The target was an HMA domain-containing protein from Flavobacteriaceae.

Target sequence: MKQQIARIQVQNNFCERCKSSIQTKLTKIRDVSNVRLYPKESLVVFNFFRANELSDVLNALTEMGYPEEGERINRDTLLRSKWCMC

Starting nanobody, numbered sequentially along the chain: QLQLVESGGGLVQPGGSLRLSCAASGFTSSDGWMAWVRQPHGKGLEYIAQIDLDSGEIYYSDSVKGRFTISRDNAKNTLYLQMNSLKPEDTAMYYCAKSAYDDGVTYIYKGQGTQVTVSS

This is the structural model for those sequences.
Amino acid sequence: MKQQIARIQVQNNFCERCKSSIQTKLTKIRDVSNVRLYPKESLVVFNFFRANELSDVLNALTEMGYPEEGERINRDTLLRSKWCMC
Amino acid sequence: QLQLVESGGGLVQPGGSLRLSCAASGFTSSDGWMAWVRQPHGKGLEYIAQIDLDSGEIYYSDSVKGRFTISRDNAKNTLYLQMNSLKPEDTAMYYCAKSAYDDGVTYIYKGQGTQVTVSS
Repeated sequence: MKQQIARIQVQNNFCERCKSSIQTKLTKIRDVSNVRLYPKESLVVFNFFRANELSDVLNALTEMGYPEEGERINRDTLLRSKWCMC
Repeated sequence: QLQLVESGGGLVQPGGSLRLSCAASGFTSSDGWMAWVRQPHGKGLEYIAQIDLDSGEIYYSDSVKGRFTISRDNAKNTLYLQMNSLKPEDTAMYYCAKSAYDDGVTYIYKGQGTQVTVSS
């Protein structure tokens, strides 16, 4: 399968310090590259090939306290508790 | 408007078979991919089967390869998962997922899920 770009909105905000931690974690995932983090938008962007890498990223983000907001387009419902270590 | 509705889950004995269906509606493009994702209770997500809608290329995780078969009916915009030789570790909520592309970015939609329980 060809390389794709994923754009993941996470439920909790992160600051520049947490950004560094997230960056380090995600860049170690096999076949995940070009990780870009946007704290103001609570947004995580990365390149992947198969949905398998997508699940690895989502699981890692959840473990770190940044679960995905859900389907960004279909609902726009924010049911998550907001939090940031910073 | 965009909808994915899973069905076909239930309780089945080890060694049994089950067929899941996913009806997709409101998607305007036939490109991208569809997938089956499962989540055991209290555990992480696992994308177990994926089909590229353009090329027809199929990918399976090692955990289901040889036992599960992904297929689709383009005319009805329906995705299927045939699950054979079911094991207790296959117990999970099963979600249908579809990619949508917007300005070169992949967005992923998931349905509400259908429960599969494999138990004696």

All structures and binding effects were computed, and none was measured.

## Round 1: D52S

Binder Asp52, in the second binding loop (CDR2), only grazed target Met1. Introducing D52S into the binder sharply lowered its predicted affinity, and the starting design remained the current lead. The mutant could not be placed reliably on the target. So slight a contact did not explain the loss, though the aspartate may have helped shape the loop.

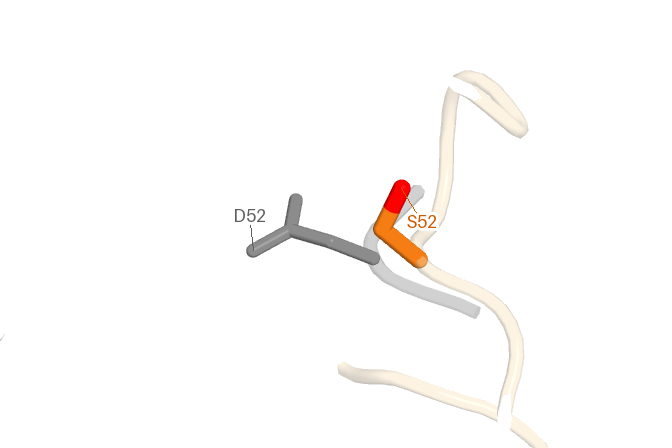
Close-up of D52S, with the old side chain gray and the new one orange; target residues, otherwise blue, are too distant to be drawn. Here and below, any dashes link polar atoms that lie close in one sampled model; the text counts only contacts that most of the models share.

## Round 2: Y59G

Binder Tyr59, at the edge of CDR2, lay against target Arg50 and hydrogen-bonded to it. In terms of predicted binding, Y59G was a step backward from the current lead and was dropped. Glycine scarcely reached Arg50, and the binder shifted, with its Tyr47 moving from target Leu54 and Ser55 to Asn52. The ring at 59 had probably helped set the binder's orientation.

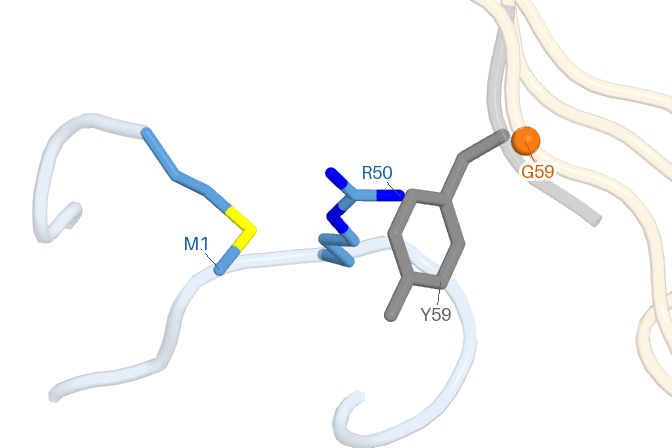
Y59G with target Met1 and Arg50.

## Round 3: Y107R

Binder Tyr107, in CDR3, rested on target Arg7. The computed effect of Y107R on binding was positive, and the mutant became the current lead. Arg107 made no lasting target contact, and binder Tyr101 lost its hydrogen bond to target Gln4, so the contacts did not account for the gain.

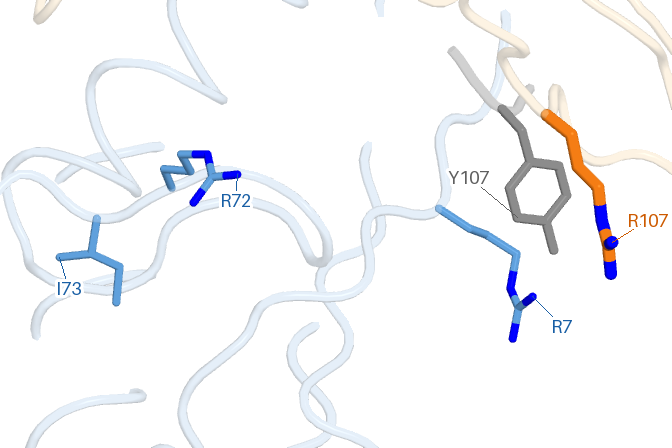
Y107R with target Arg7, Arg72 and Ile73.

## Round 4: T106I

Binder Thr106 hydrogen-bonded to target Gln4 and paired its backbone with that of Ile5, on a target strand. Here T106I greatly lowered predicted binding and was not kept. Isoleucine preserved the backbone pairing and extended it to target Arg7, but merely leaned on Gln4. Both side chains are beta-branched, which pointed to the missing hydroxyl or the added bulk as the cause.

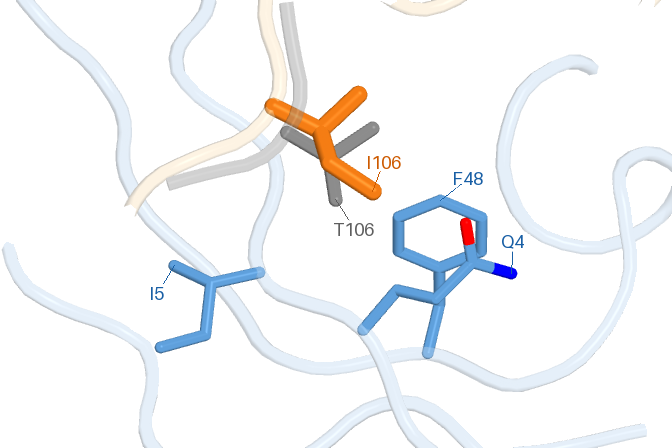
T106I with target Gln4, Ile5 and Phe48.

## Round 5: T106S

T106S removed the methyl group from the same threonine, the partner of target Gln4 and Ile5. Its binding outlook was likely negative, and the current lead stood. Ser106 touched target Arg7 and lost the hydrogen bonds to both former partners. A hydroxyl alone seemed insufficient, perhaps because threonine's branch aimed it and favored an extended backbone.

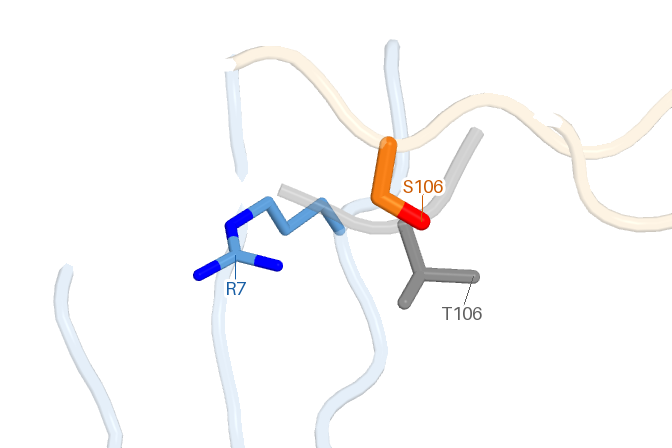
T106S with target Arg7, the old binder overlaid on the new pose.

## Round 6: I108L

Binder Ile108, late in CDR3, sat against Leu54 on a target helix. Introducing I108L lowered the modelled affinity, so isoleucine stayed. Leucine still reached Leu54, while at target Met1, binder Asp52 gained a contact and binder Glu57 lost a hydrogen bond. The two side chains are similarly hydrophobic, so shape was the likelier cause, with beta-branching possibly suiting this stretch of the loop.

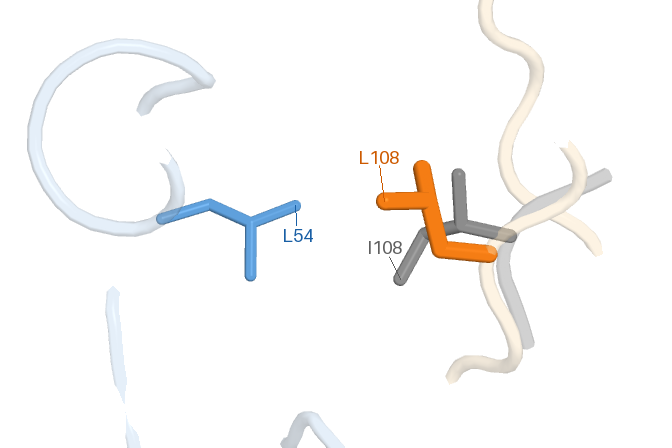
I108L with target Leu54.

## Round 7: V105Y

Binder Val105, in CDR3, contacted Ile5 and Arg7 on the target strand. In terms of predicted binding, V105Y was an improvement over the current lead and was carried forward. Tyrosine had the same partners, and its broad ring plausibly covered them more fully. Elsewhere, binder Tyr47 traded target Leu54 and Ser55 for Asn52, and binder Gln50 drew away from target Met1.

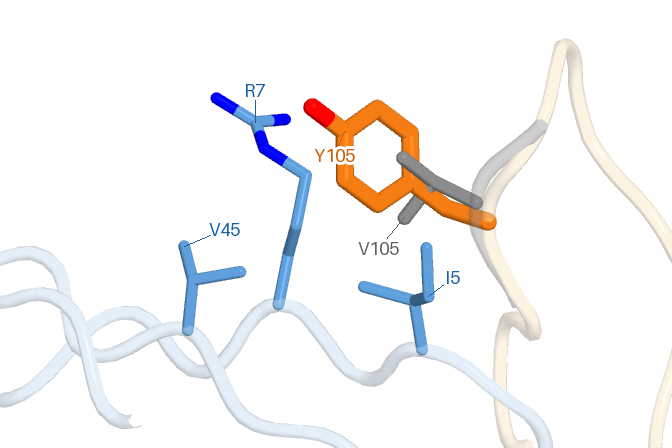
V105Y with target Ile5, Arg7 and Val45.

## Round 8: A100I+R107D

Neither Ala100 nor Arg107, both in the binder's CDR3, had a consistent target contact. The predicted effect of A100I+R107D on binding was positive, and both mutations entered the current lead. Ile100 stayed off the target, whereas Asp107 formed a salt bridge with target Arg7. Binder Tyr47 and Gln50 returned to their earlier contacts. Charge pairing was a plausible reason for the gain, but the two mutations' shares could not be separated.

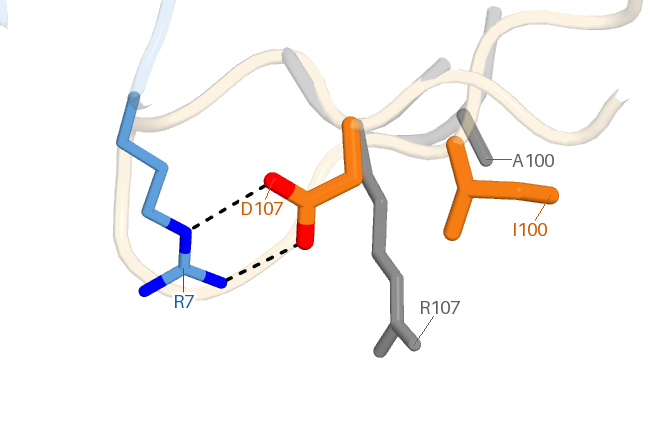
A100I+R107D with target Arg7.

## Round 9: D107Y

D107Y put the starting tyrosine in place of the aspartate paired with target Arg7, leaving binder Ile100 unchanged. Here the mutation lowered computed binding, and Asp107 was retained. Tyrosine lay against Arg7 without a salt bridge, and the bridge from binder Asp102 to that arginine also vanished, as did some packing on target Leu54 and Leu58. This supported a role for negative charge at 107, while leaving the value of Ile100 open.

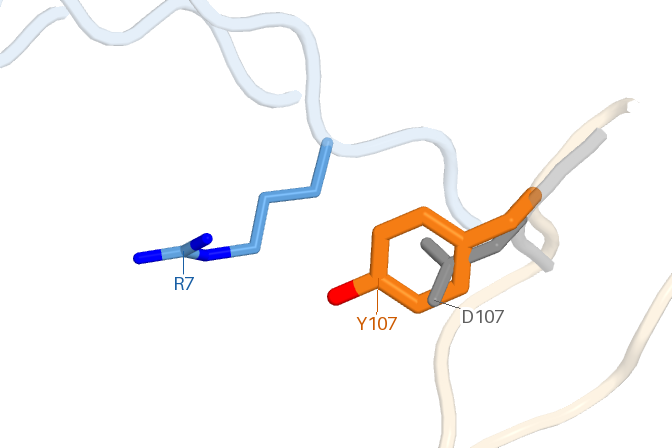
D107Y with target Arg7.

## Round 10: Y105I

Binder Tyr105 lay across target Ile5 and Arg7. The predicted binding outlook for Y105I was strongly negative, and the mutation was discarded. Isoleucine touched both residues, but binder Asp102 and Asp107 each lost their salt bridge to Arg7. The flat ring may have held the arginine where the two carboxylates could reach it.

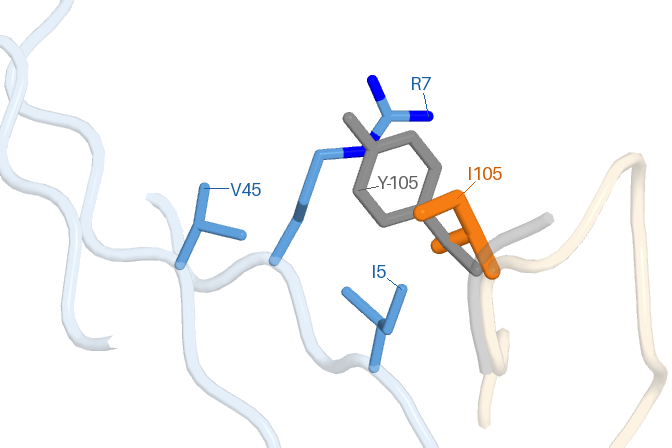
Y105I with target Ile5, Arg7 and Val45.

## Round 11: D102W+T106M

Binder Asp102 formed a salt bridge with target Arg7. Binder Thr106 hydrogen-bonded to target Gln4, nestled against it and Phe48, and paired with the Ile5 backbone. Introducing D102W+T106M greatly lowered predicted affinity, and neither mutation was kept. Tryptophan hardly met Arg7. Methionine kept the backbone pairing and touched Gln4, but lost the Gln4 hydrogen bond and the Phe48 contact. Either mutation, or both, could have caused the drop.

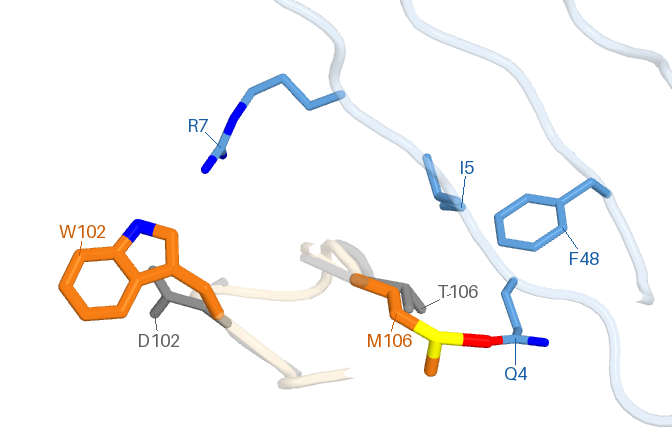
D102W+T106M with target Gln4, Ile5, Arg7 and Phe48.

## Round 12: Y105E

Y105E placed an acid where the binder's ring had covered target Ile5 and Arg7. In terms of modelled binding, it was a large step backward from the current lead, which stood. Glutamate made its own salt bridge to Arg7 but left Ile5, and the bridges from binder Asp102 and Asp107 disappeared. Binder Thr106 also lost target Phe48. Together with Y105I, this suggested that position 105 needed an aromatic surface more than a complementary charge.

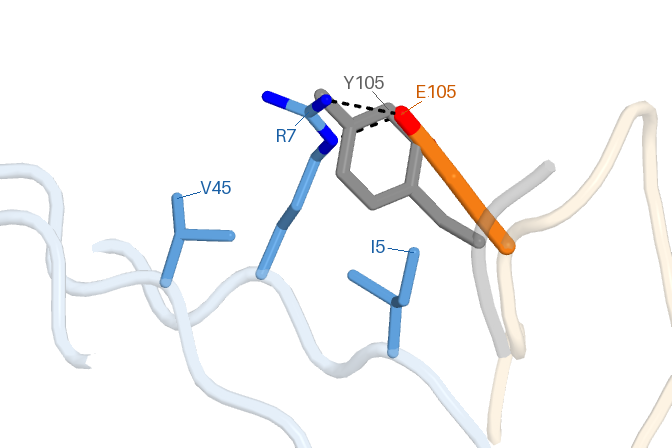
Y105E with target Ile5, Arg7 and Val45.

## Round 13: I51V

Binder Ile51, at the start of CDR2, had no persistent contact with the target. The computed effect of I51V on binding was neutral, and the current lead was unchanged. Valine did not engage the target either, and the nanobody presumably accommodated the slightly smaller side chain.

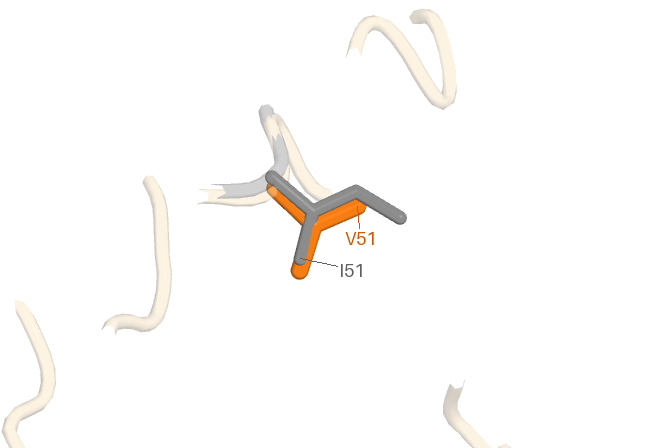
I51V, with no target residue near enough to be drawn.

## Round 14: W33N

Binder Trp33, in CDR1, hydrogen-bonded to target Gln4 and pressed on Ala51 and Leu54 of the target helix. Here W33N lowered predicted binding steeply and was set aside. Asparagine only brushed Gln4, and binder Gln50 lost its contact with target Met1. A small polar side chain probably could not fill the space between the target's strand and helix.

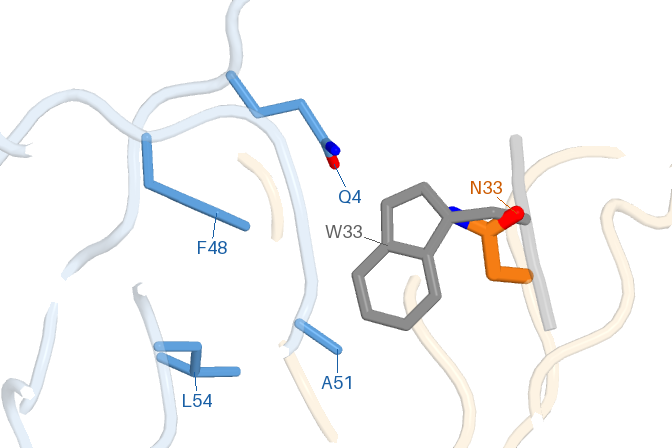
W33N with target Gln4, Phe48, Ala51 and Leu54.

## Round 15: Y101R

In the current lead, binder Tyr101 of CDR3 made only glancing contact with target Gln4. The binding outlook for Y101R was likely neutral, and it was not adopted. Arginine found no stable partner, although binder Tyr47 gained a backbone hydrogen bond to target Ser55. The side chain at 101 appeared to contribute little.

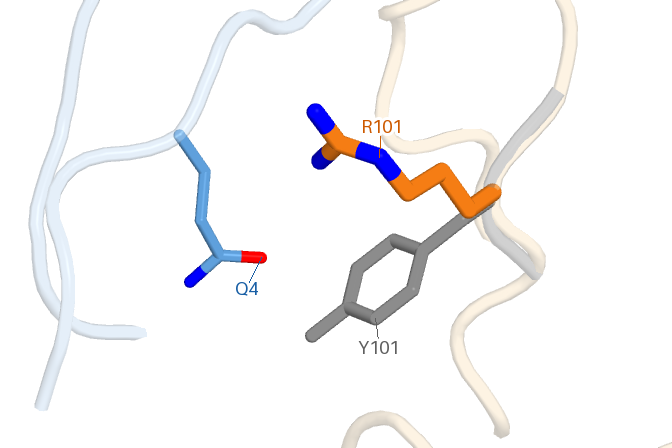
Y101R with target Gln4.

## Round 16: Y101E

Y101E put a negative charge at the same binder position, where tyrosine skimmed target Gln4. Introducing it kept predicted affinity about the same, and Tyr101 stayed. Glutamate made no lasting target contact, and binder Tyr59 lost touch with target Asn52. Tolerance of both charges suggested that this position faced mostly solvent.

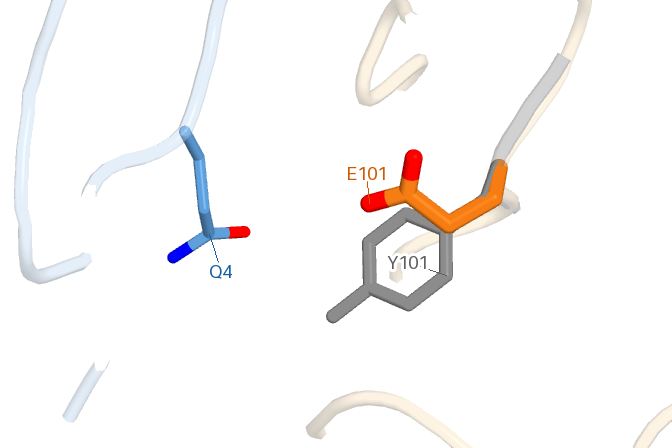
Y101E with target Gln4.

## Round 17: W33F

W33F replaced the binder's indole, which hydrogen-bonded to target Gln4 and covered Ala51 and Leu54, with a phenyl ring. In terms of predicted binding, it was neither a gain nor a loss, and the current lead kept Trp33. Phenylalanine fitted against target Gln4, Phe48 and Ala51, while the contacts of binder Tyr47 and Gln50 rearranged. Set beside W33N, this implied that aromatic bulk mattered more than the hydrogen bond.

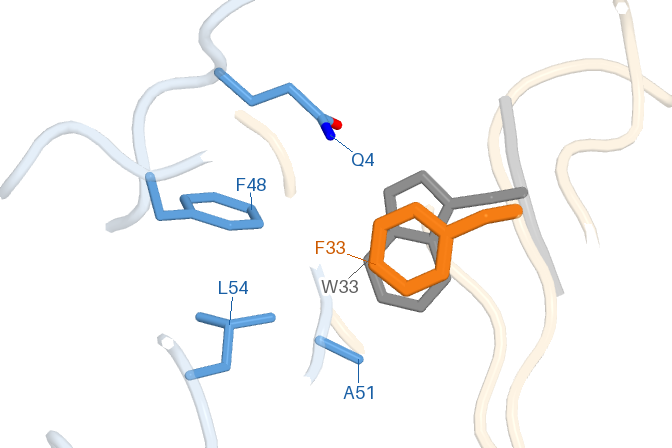
W33F with target Gln4, Phe48, Ala51 and Leu54.

## Round 18: E57A+I108V

Binder Glu57, in CDR2, hydrogen-bonded to the backbone of target Met1, and binder Ile108 rested on target Leu54. The modelled effect of E57A+I108V on binding was neutral, and the pair was not carried forward. Alanine lost the Met1 bond, and valine only just reached Leu54. Unless the mutations offset each other, that bond was dispensable, and a smaller beta-branched residue suited position 108 better than leucine had.

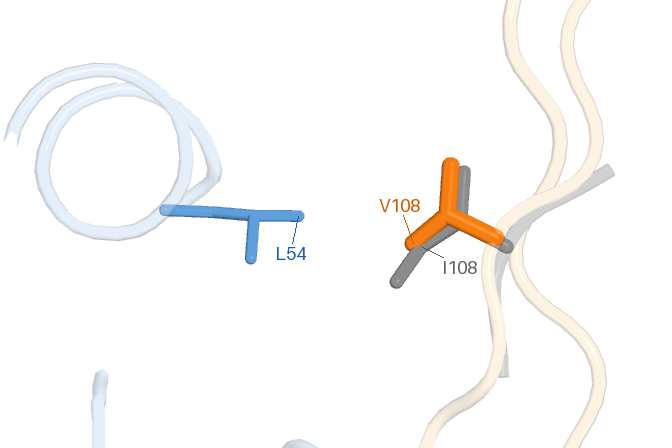
I108V with target Leu54.

## Round 19: G104D

Binder Gly104, in CDR3, had only a marginal contact with target Ile5. Here G104D kept predicted binding steady, and glycine was retained. Aspartate remained just as peripheral, which probably explained the tolerance. Binder Tyr47 again moved from target Leu54 and Ser55 to Asn52, with no evident net cost.

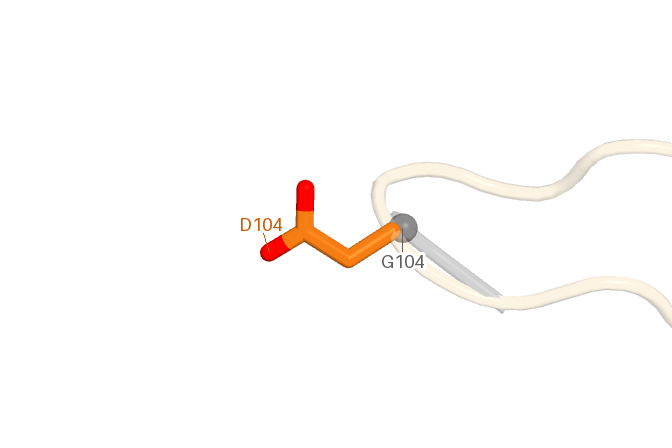
G104D, with no target residue near enough to be drawn.

## Final design

The best design was the lead from round 8, carrying A100I+V105Y+Y107D relative to the start. Its predicted binding was far better than that of the starting nanobody, and its interface was modelled with confidence.

Final sequence: QLQLVESGGGLVQPGGSLRLSCAASGFTSSDGWMAWVRQPHGKGLEYIAQIDLDSGEIYYSDSVKGRFTISRDNAKNTLYLQMNSLKPEDTAMYYCAKSIYDDGYTDIYKGQGTQVTVSS

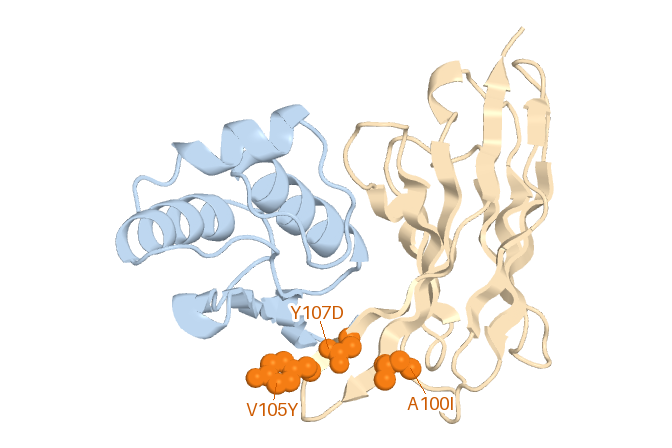
The final complex, with the target pale blue, the binder pale orange and the side chains that differ from the start as orange spheres.

## What the predictions favored

Along the target strand from Gln4 to Arg7, the predictions favored a closely matched CDR3. Binder Tyr105 covered target Ile5 and Arg7, while binder Asp102 and Asp107 formed salt bridges with that arginine. Binder Thr106 paired with the Ile5 backbone and offered Gln4 a hydroxyl on a small branched side chain, a combination that neither serine nor isoleucine replaced.

Around the target helix, they favored an aromatic residue at binder position 33, either tryptophan or phenylalanine, a beta-branched hydrophobic residue at 108 beside target Leu54, and tyrosine at 59 against target Arg50. Binder Asp52 was also preferred to serine despite its modest contact. Binder Leu45, Tyr47 and Gln50 lined the helix, and Lys110 formed a salt bridge with target Glu71, but these four were never varied.

The changes predicted to cost binding were removing the ring at binder position 33, 59 or 105, even for a new salt bridge at 105, replacing Asp52 or Thr106, returning 107 to tyrosine, and placing leucine at 108. Positions 51, 101 and 104 tolerated the mutations tried, as did 57 when changed alongside I108V, but offered no predicted gain.